The target was a sulfite oxidase from Candidatus Kryptonia, possibly a single domain of it: MPFFIVQHRHESNNCPAKNPELGQMLLKHLASAKDYKIEIKSEGVVDGSHRLFLFVESESRENVENFMKPFSQFGEVEILSASLCESVVERGGC

The starting design was an 84-residue minibinder: QNSNLSVAQKVNMYSQFLQAALVRSGSYSPERVDRVVERIEELAGDDFEANREEIISILEELAERADPEARETVRMFLSMIRRQ

Co-folded model of the target and the binder:
């Protein structure tokens, strides 16, 4: 299944984490990943910055784009096609 | 550094997560959800104080038809608007 590394970044003055209810909405959205036919393998926010990283499996980039649409409205979203390290080694190249 | 979010910023962010929840639930067509969200943002951006009750009315109508999960998101939005 295709693998993606996703980053969302927003300005410090536009951070949903400062509002507890927005934080809960964000967590609720992440929990809905399967409704978009994606599986979140791991996620985290870089301490001291406003960057969220997701490592996801999905059959299509479009599903990831649809899932990340709310985040693109108040910050930047970058979606990178990626491979597990094991896959890169097996095929002999990045 | 970080400060409190403005009402407009909150409305924008709540609206994006609400839009996603309503579309996901299937309670409304995506096109209708887009129009409703745009209307809420317009009302809040134009004059939040004057339009507050109209925004509440729109959200209450959405809650009546929404699935239980999406309804929770609508209620969180209503609570935020009422506290402003």
């Amino acid at each position: 299944m295709p693998f993606f590394i996703v980053q969302h970044r927003h300005e410090s003055n536009n951070c949903p984490a400062k509002n507890p209810e927005l934080g809960q909405m964000l967590l609720k959205h992440l929990a809905s990943a399967k409704d978009y036919k994606i599986e979140i393998k791991s996620e985290g926010v870089v301490d001291g910055s406003h960057r969220l990283f997701l490592f996801v499996e999905s059959e299509s980039r479009e599903n990831v784009e649809n899932f990340m649409k709310p985040f693109s409205q108040f910050g930047e979203v970058e979606i990178l096609s990626a491979s597990l390290c094991e896959s890169v080694v097996e095929r002999g190249g990045c | 550094q970080n400060s409190n979010l403005s009402v407009a910023q909150k409305v924008n962010m709540y609206s994006q997560f609400l839009q996603a929840a309503l579309v996901r639930s299937g309670s409304y067509s995506p096109e209708r959800v887009d129009r409703v969200v745009e209307r809420i943002e317009e009302l809040a951006g134009d004059d939040f104080e004057a339009n507050r009750e109209e925004i509440i009315s729109i959200l209450e109508e959405l809650a009546e038809r929404a699935d239980p999960e999406a309804r929770e998101t609508v209620r969180m939005f209503l609570s935020m608007i009422r506290r402003q």

The site was largely helical, with a hydrophobic patch formed by target L22, M25, L26, P70, F71 and F74. The binder laid its first helix across it, with M13, Y14 and F17 against the patch. At one end, binder Q9 hydrogen-bonded to the target loop at N13 and N14; at the other, binder R24 reached target S32, D35 and Y36. The binder's fourth helix ran beside target E21 and M25.

All structures and binding effects described here were computed, and none is an experimental finding. Each candidate was made from the incumbent, the best design so far, and compared with it.

The first candidate combined F17Y and R24K, and the predicted effect was strongly negative. Binder F17 had sat among target L22, M25, L26, H29, P70, F71 and F74, while R24 had formed hydrogen bonds and a salt bridge to target D35. The variant could not be placed reliably. Burying a hydroxyl may have been costly, and lysine offers fewer hydrogen-bond donors than arginine, but the two effects could not be separated.

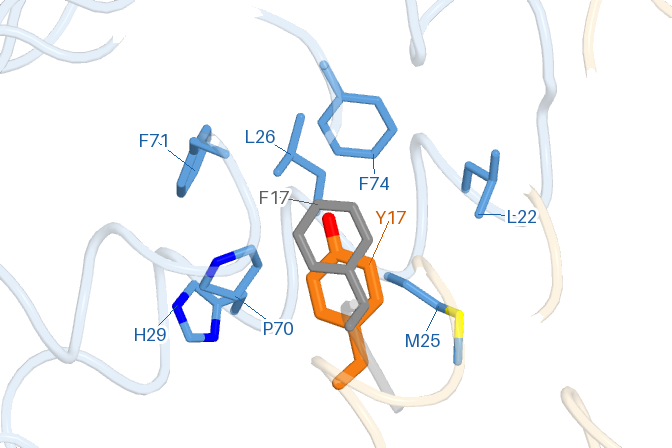
F17Y beside target L22, M25, L26, H29, P70, F71 and F74, with the old side chain gray, the new one orange and target residues blue. Throughout, dashed lines are the polar contacts of just the one model drawn; some don't hold up in repeat predictions, and the text doesn't count them.

With S3W and A20Q, predicted affinity was much lower. Binder S3, in a loop, had only grazed target K18, and A20, on the first helix, had lain at the edge of target H29, Y36 and P70. Both substitutions added bulk where there may have been little room, though no dependable binding arrangement emerged to confirm this.

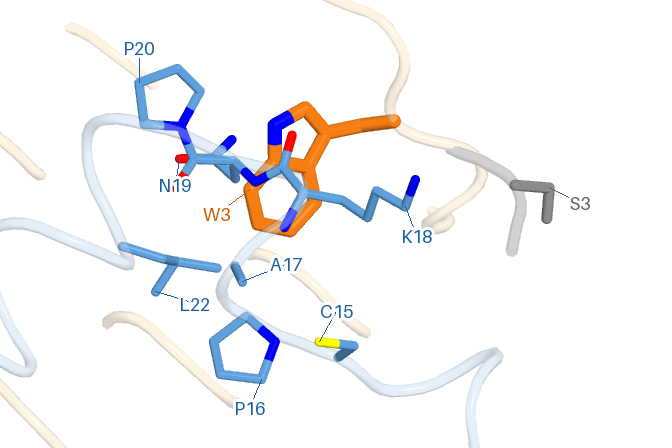
S3W, laid onto the earlier design's pose, near target residues C15 through P20 and L22.

Q9E together with E72M was predicted to destabilize the complex severely. Binder Q9 had hydrogen-bonded to target N14 and the backbone of N13, whereas E72, on the fourth helix, had just brushed target K28. Glutamate lacks the donor of glutamine's amide, and methionine gives up a charge complementary to lysine. Either might have mattered, but the variant's position remained uncertain.

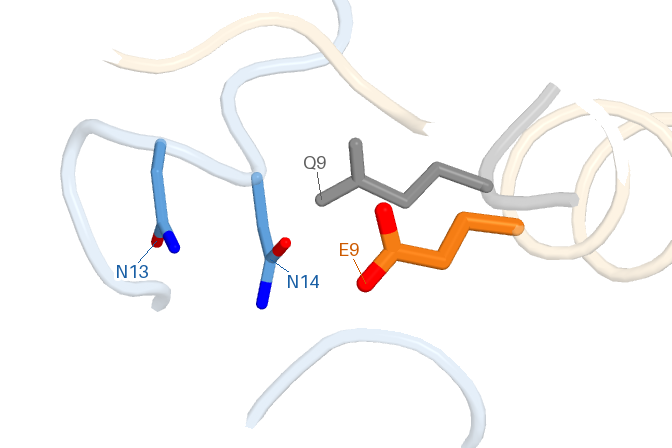
Q9E next to target N13 and N14.

Next came M13K and T73L, and the modelled interaction got far weaker. Binder M13 had nestled against target N14, P16, L22 and F74, and T73 against target M25. Again there was no trustworthy model of the complex. A charge in methionine's mostly nonpolar surroundings was a plausible cause, although the larger leucine could also have interfered.

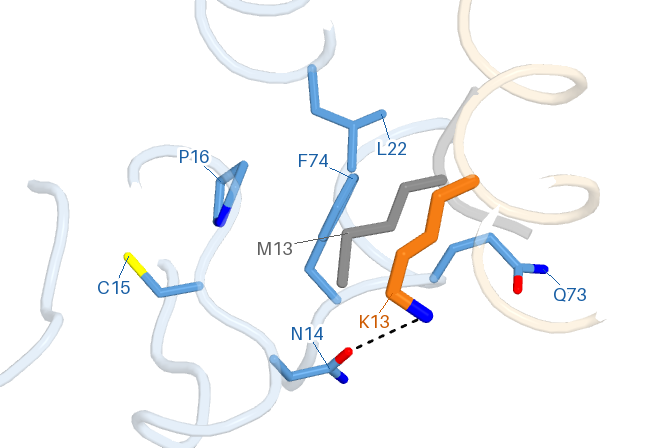
M13K among target N14, C15, P16, L22, Q73 and F74.

F17V with E72Q was predicted to be very damaging. Valine is much shorter than the phenylalanine that had spanned the hydrophobic patch, and glutamine removed the binder's negative charge near target K28. Poorer filling of the patch seemed the likelier explanation, but no reliable placement was found, and the starting design remained the incumbent.

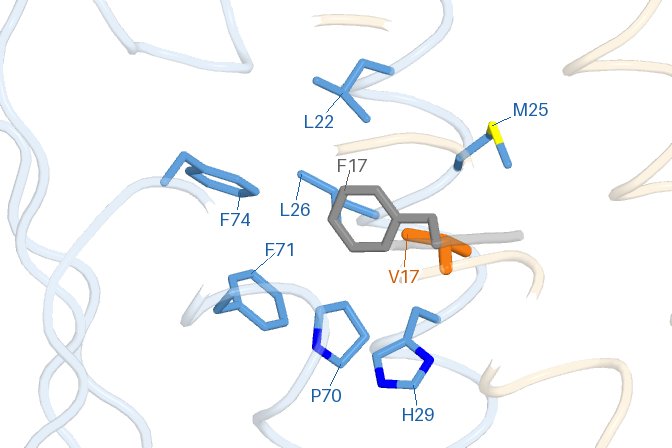
F17V facing target L22, M25, L26, H29, P70, F71 and F74.

Y14A was tried alone, and predicted affinity was much higher. Binder Y14 had hydrogen-bonded to target N19 and rested on E21, L22 and M25; alanine touched only M25. Elsewhere, binder K10 now met target L22, F77 met M25, and R24 gained a hydrogen bond to H29, while M76 lost touch with E21. The tyrosine may have acted as a wedge, making contacts of its own but keeping its neighbours from settling onto the target. This candidate became the incumbent.

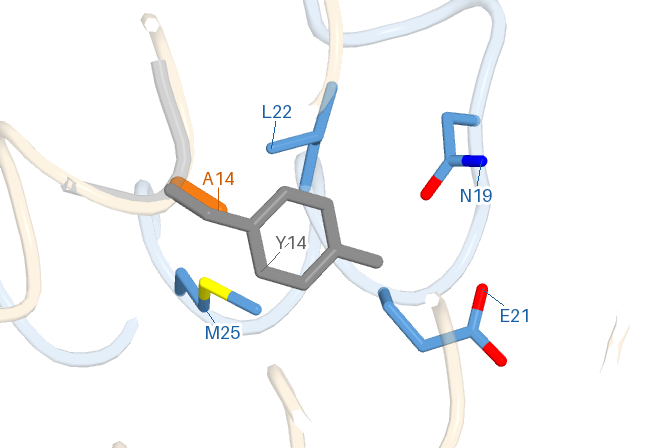
Y14A beside target N19, E21, L22 and M25.

M80L was predicted to be tolerated, with essentially no change. On the fourth helix, methionine had lain against target N19, E21 and L22. Leucine kept E21 and L22 but let go of N19, while binder R83 added packing against E21. Either aliphatic side chain apparently covered this spot adequately, and the incumbent kept M80.

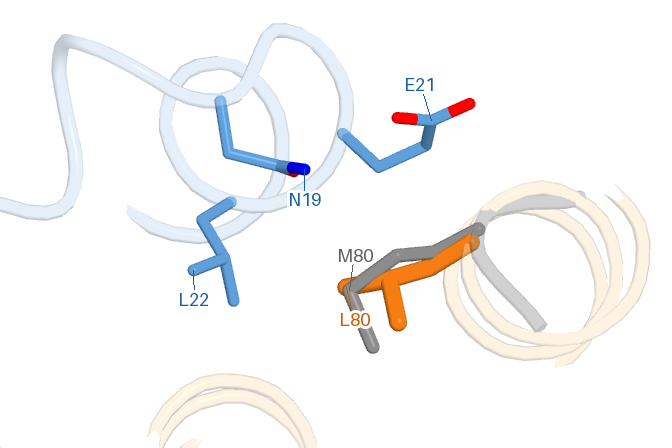
M80L near target N19, E21 and L22.

For F17I, the predicted effect was heavily negative. Isoleucine retained target M25 and L26 but no longer reached H29, P70, F71 or F74. Binder R24 also lost its hydrogen bonds to H29 and S32, and a new salt bridge between binder E69 and target K28 did not compensate. Hydrophobicity alone was evidently insufficient: the position seemed to need the ring's reach and shape.

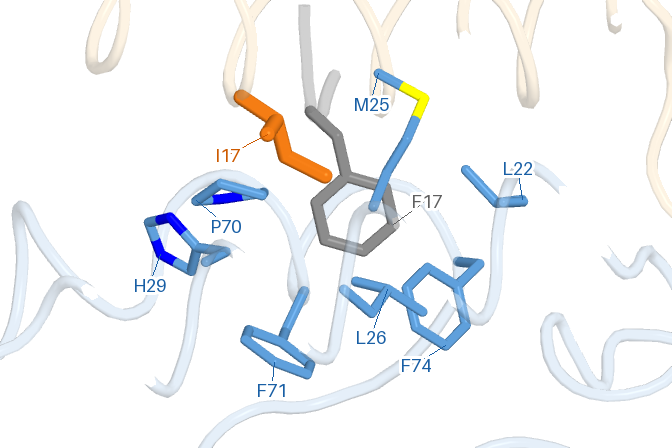
F17I with target L22, M25, L26, H29, P70, F71 and F74.

F17L made the modelled interaction plainly weaker. Leucine reached target M25, L26, H29 and P70 but missed the aromatic pair F71 and F74, and binder M13 slipped off target P16. The penalty was smaller than with isoleucine, consistent with leucine filling more of the same pocket while still falling short of phenylalanine.

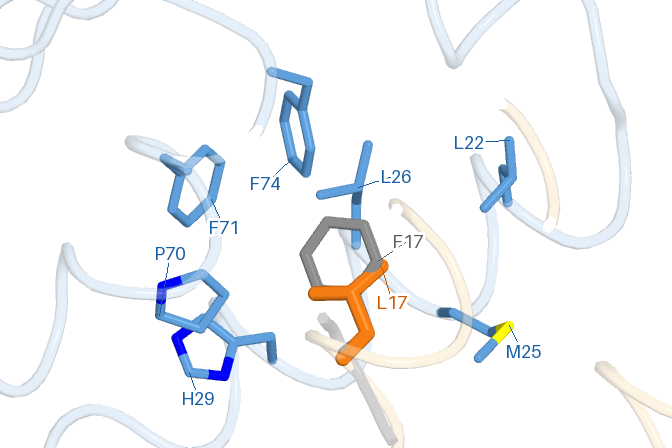
F17L opposite target L22, M25, L26, H29, P70, F71 and F74.

The pair A20H and M80Y was predicted to destabilize the complex greatly. Histidine pressed against target H29, Y36 and P70 and hydrogen-bonded to Y36, while tyrosine kept the same partners as M80. However, binder R24 lost its hydrogen bond to H29 and its packing on Y36, and M13 left target N14. The added bulk may have displaced better interactions, a reminder that new contacts can come at a price.

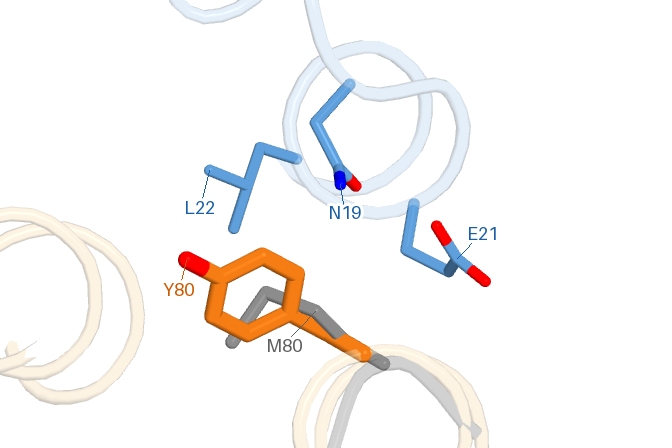
M80Y alongside target N19, E21 and L22.

Q19R with M76L was predicted to be advantageous. Binder position 19 made no lasting contact with the target before or after. On the fourth helix, L76 kept methionine's contacts with target Q24 and M25 and added E21, while binder M13 picked up target C15. A better fit for leucine was the more visible explanation, but an indirect contribution from arginine could not be excluded. Both substitutions were carried forward.

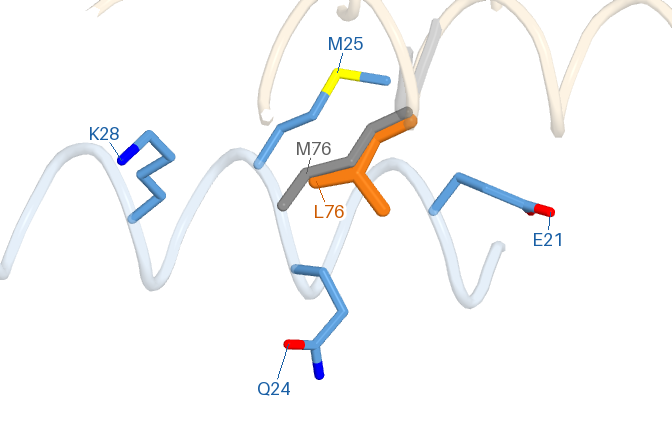
M76L beside target E21, Q24, M25 and K28.

When Q16M and R24E were introduced, predicted affinity was lower. Methionine touched target P70 and Q73, just as glutamine had. Glutamate stayed against target D35 and Y36 but lost arginine's salt bridge to D35 and its hydrogen bonds to H29, S32 and Y36. Placing an acid beside an acid probably contributed to the decline, though R24E was not tested alone.

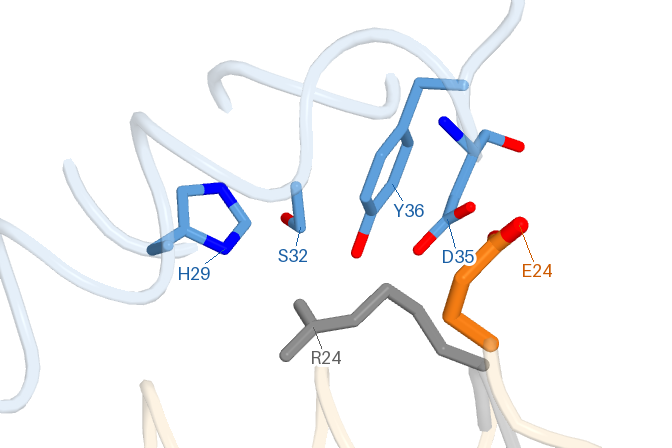
R24E facing target H29, S32, D35 and Y36.

N2D and F17A together left the modelled interaction much weaker. Binder position 2 had no persistent partner in either form, while A17 reached only target M25. Binder N4 found target N13 and binder N12 found Q73, but Q9 lost its hydrogen bonds to the target loop. An emptied pocket would fit the earlier results with smaller residues at position 17.

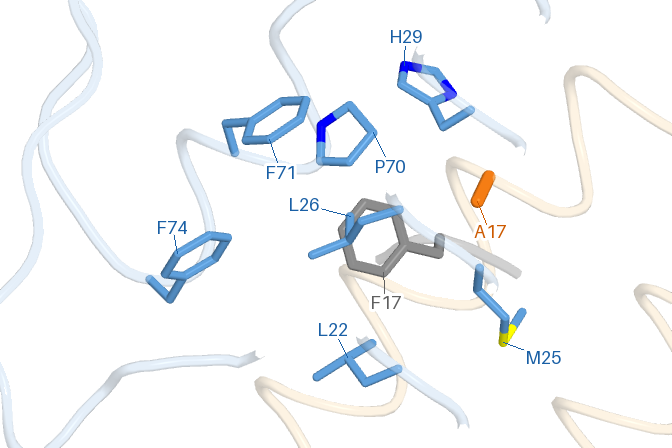
F17A with target L22, M25, L26, H29, P70, F71 and F74.

Q16A combined with E69A was predicted to stabilize the complex. A16 still touched target P70 and Q73, and binder N12 now hydrogen-bonded to both the side chain and backbone of Q73, perhaps because the smaller neighbour made room. E69A removed a negative charge close to target D35, presumably easing repulsion. The gain came even though binder R24 lost its salt bridge to D35. Neither substitution could be credited alone, and both passed into the new incumbent.

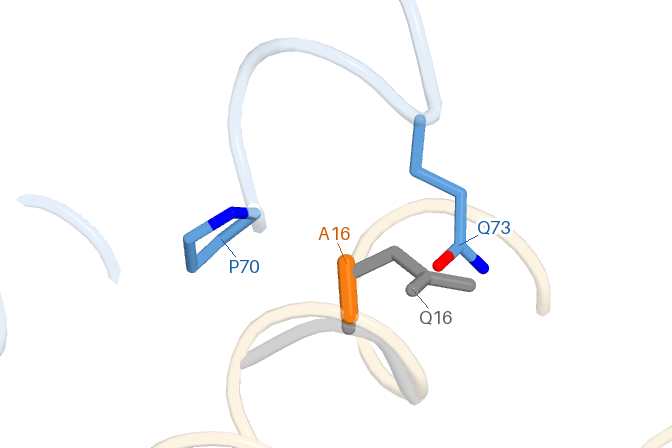
Q16A next to target P70 and Q73.

The predicted effect of S3T with E72L was about neutral. Threonine, like serine, only skimmed target K18. Leucine kept packing against target K28 but gave up the salt bridge that E72 had made in the incumbent. That ion pair may have been worth little, as is common near solvent, or nonpolar contact may have replaced it. Neither substitution was kept.

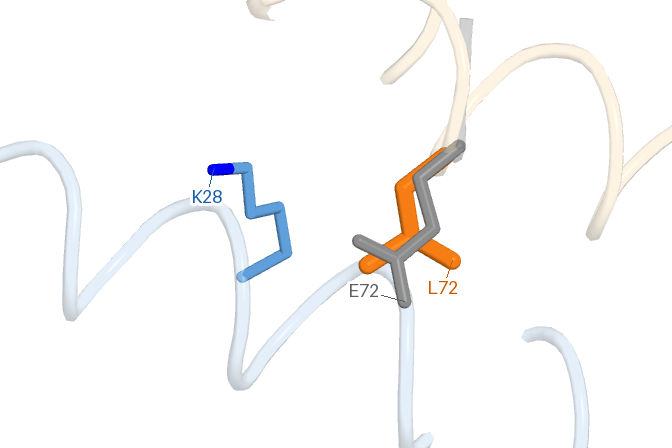
E72L beside target K28.

S15Q with F17W was predicted to be highly damaging. Binder position 15 remained in marginal contact with target Q73, and tryptophan touched the same residues as phenylalanine. Yet binder N12 and E41 both lost hydrogen bonds to Q73. The larger ring may have nudged the binder out of position, although the longer glutamine could also have disturbed that region.

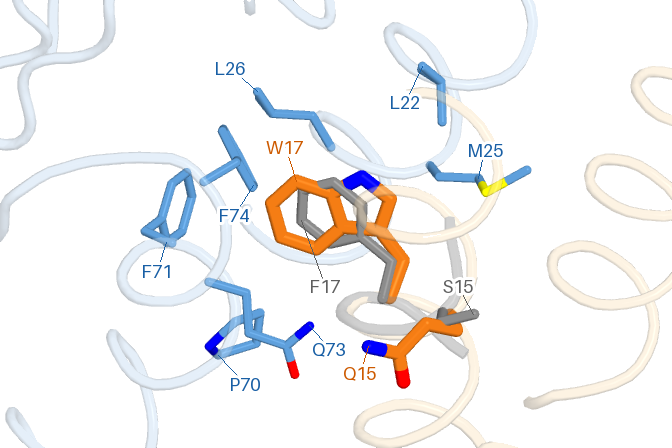
F17W and S15Q with target L22, M25, L26, P70, F71, Q73 and F74.

The best design overall carried Y14A, Q16A, Q19R, E69A and M76L. Its interface was modelled with confidence, and its predicted affinity was far higher than that of the start.

Its sequence was: QNSNLSVAQKVNMASAFLRAALVRSGSYSPERVDRVVERIEELAGDDFEANREEIISILEELAERADPAARETVRLFLSMIRRQ

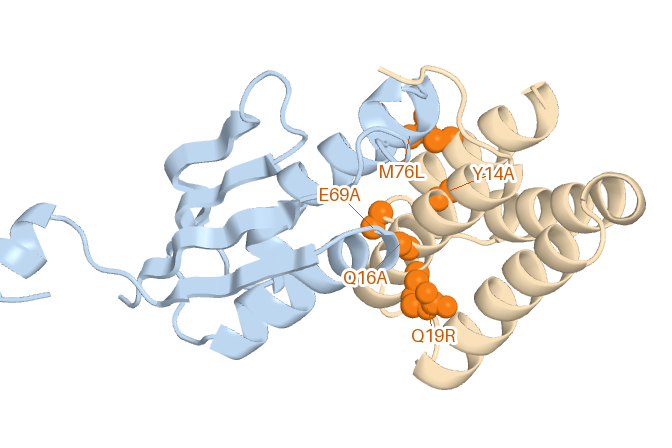
The whole final complex, with the target pale blue, the binder pale orange and the side chains that differ from the start as orange spheres.

For this target, the predictions favored phenylalanine at binder position 17, filling the pocket formed by target M25, L26, H29, P70, F71 and F74. Smaller aliphatic residues fell short, and the candidates with tyrosine or tryptophan, each carrying a second substitution, also fared badly. Around that anchor they favored small side chains: alanine most clearly at 14, and with less direct evidence at 16 and 20. Nonpolar residues suited the flanks, with methionine at 13, leucine at 76, and methionine or leucine at 80.

At the rim, the best model used hydrogen bonds from binder Q9 to target N13 and N14, from N12 and E41 to Q73, and from R24 to H29, S32 and Y36, along with a salt bridge from R83 to E21. The predictions argued for avoiding acidic residues near target D35, a charge at binder position 13, and bulk that gains local contacts while pushing neighbouring residues off the target.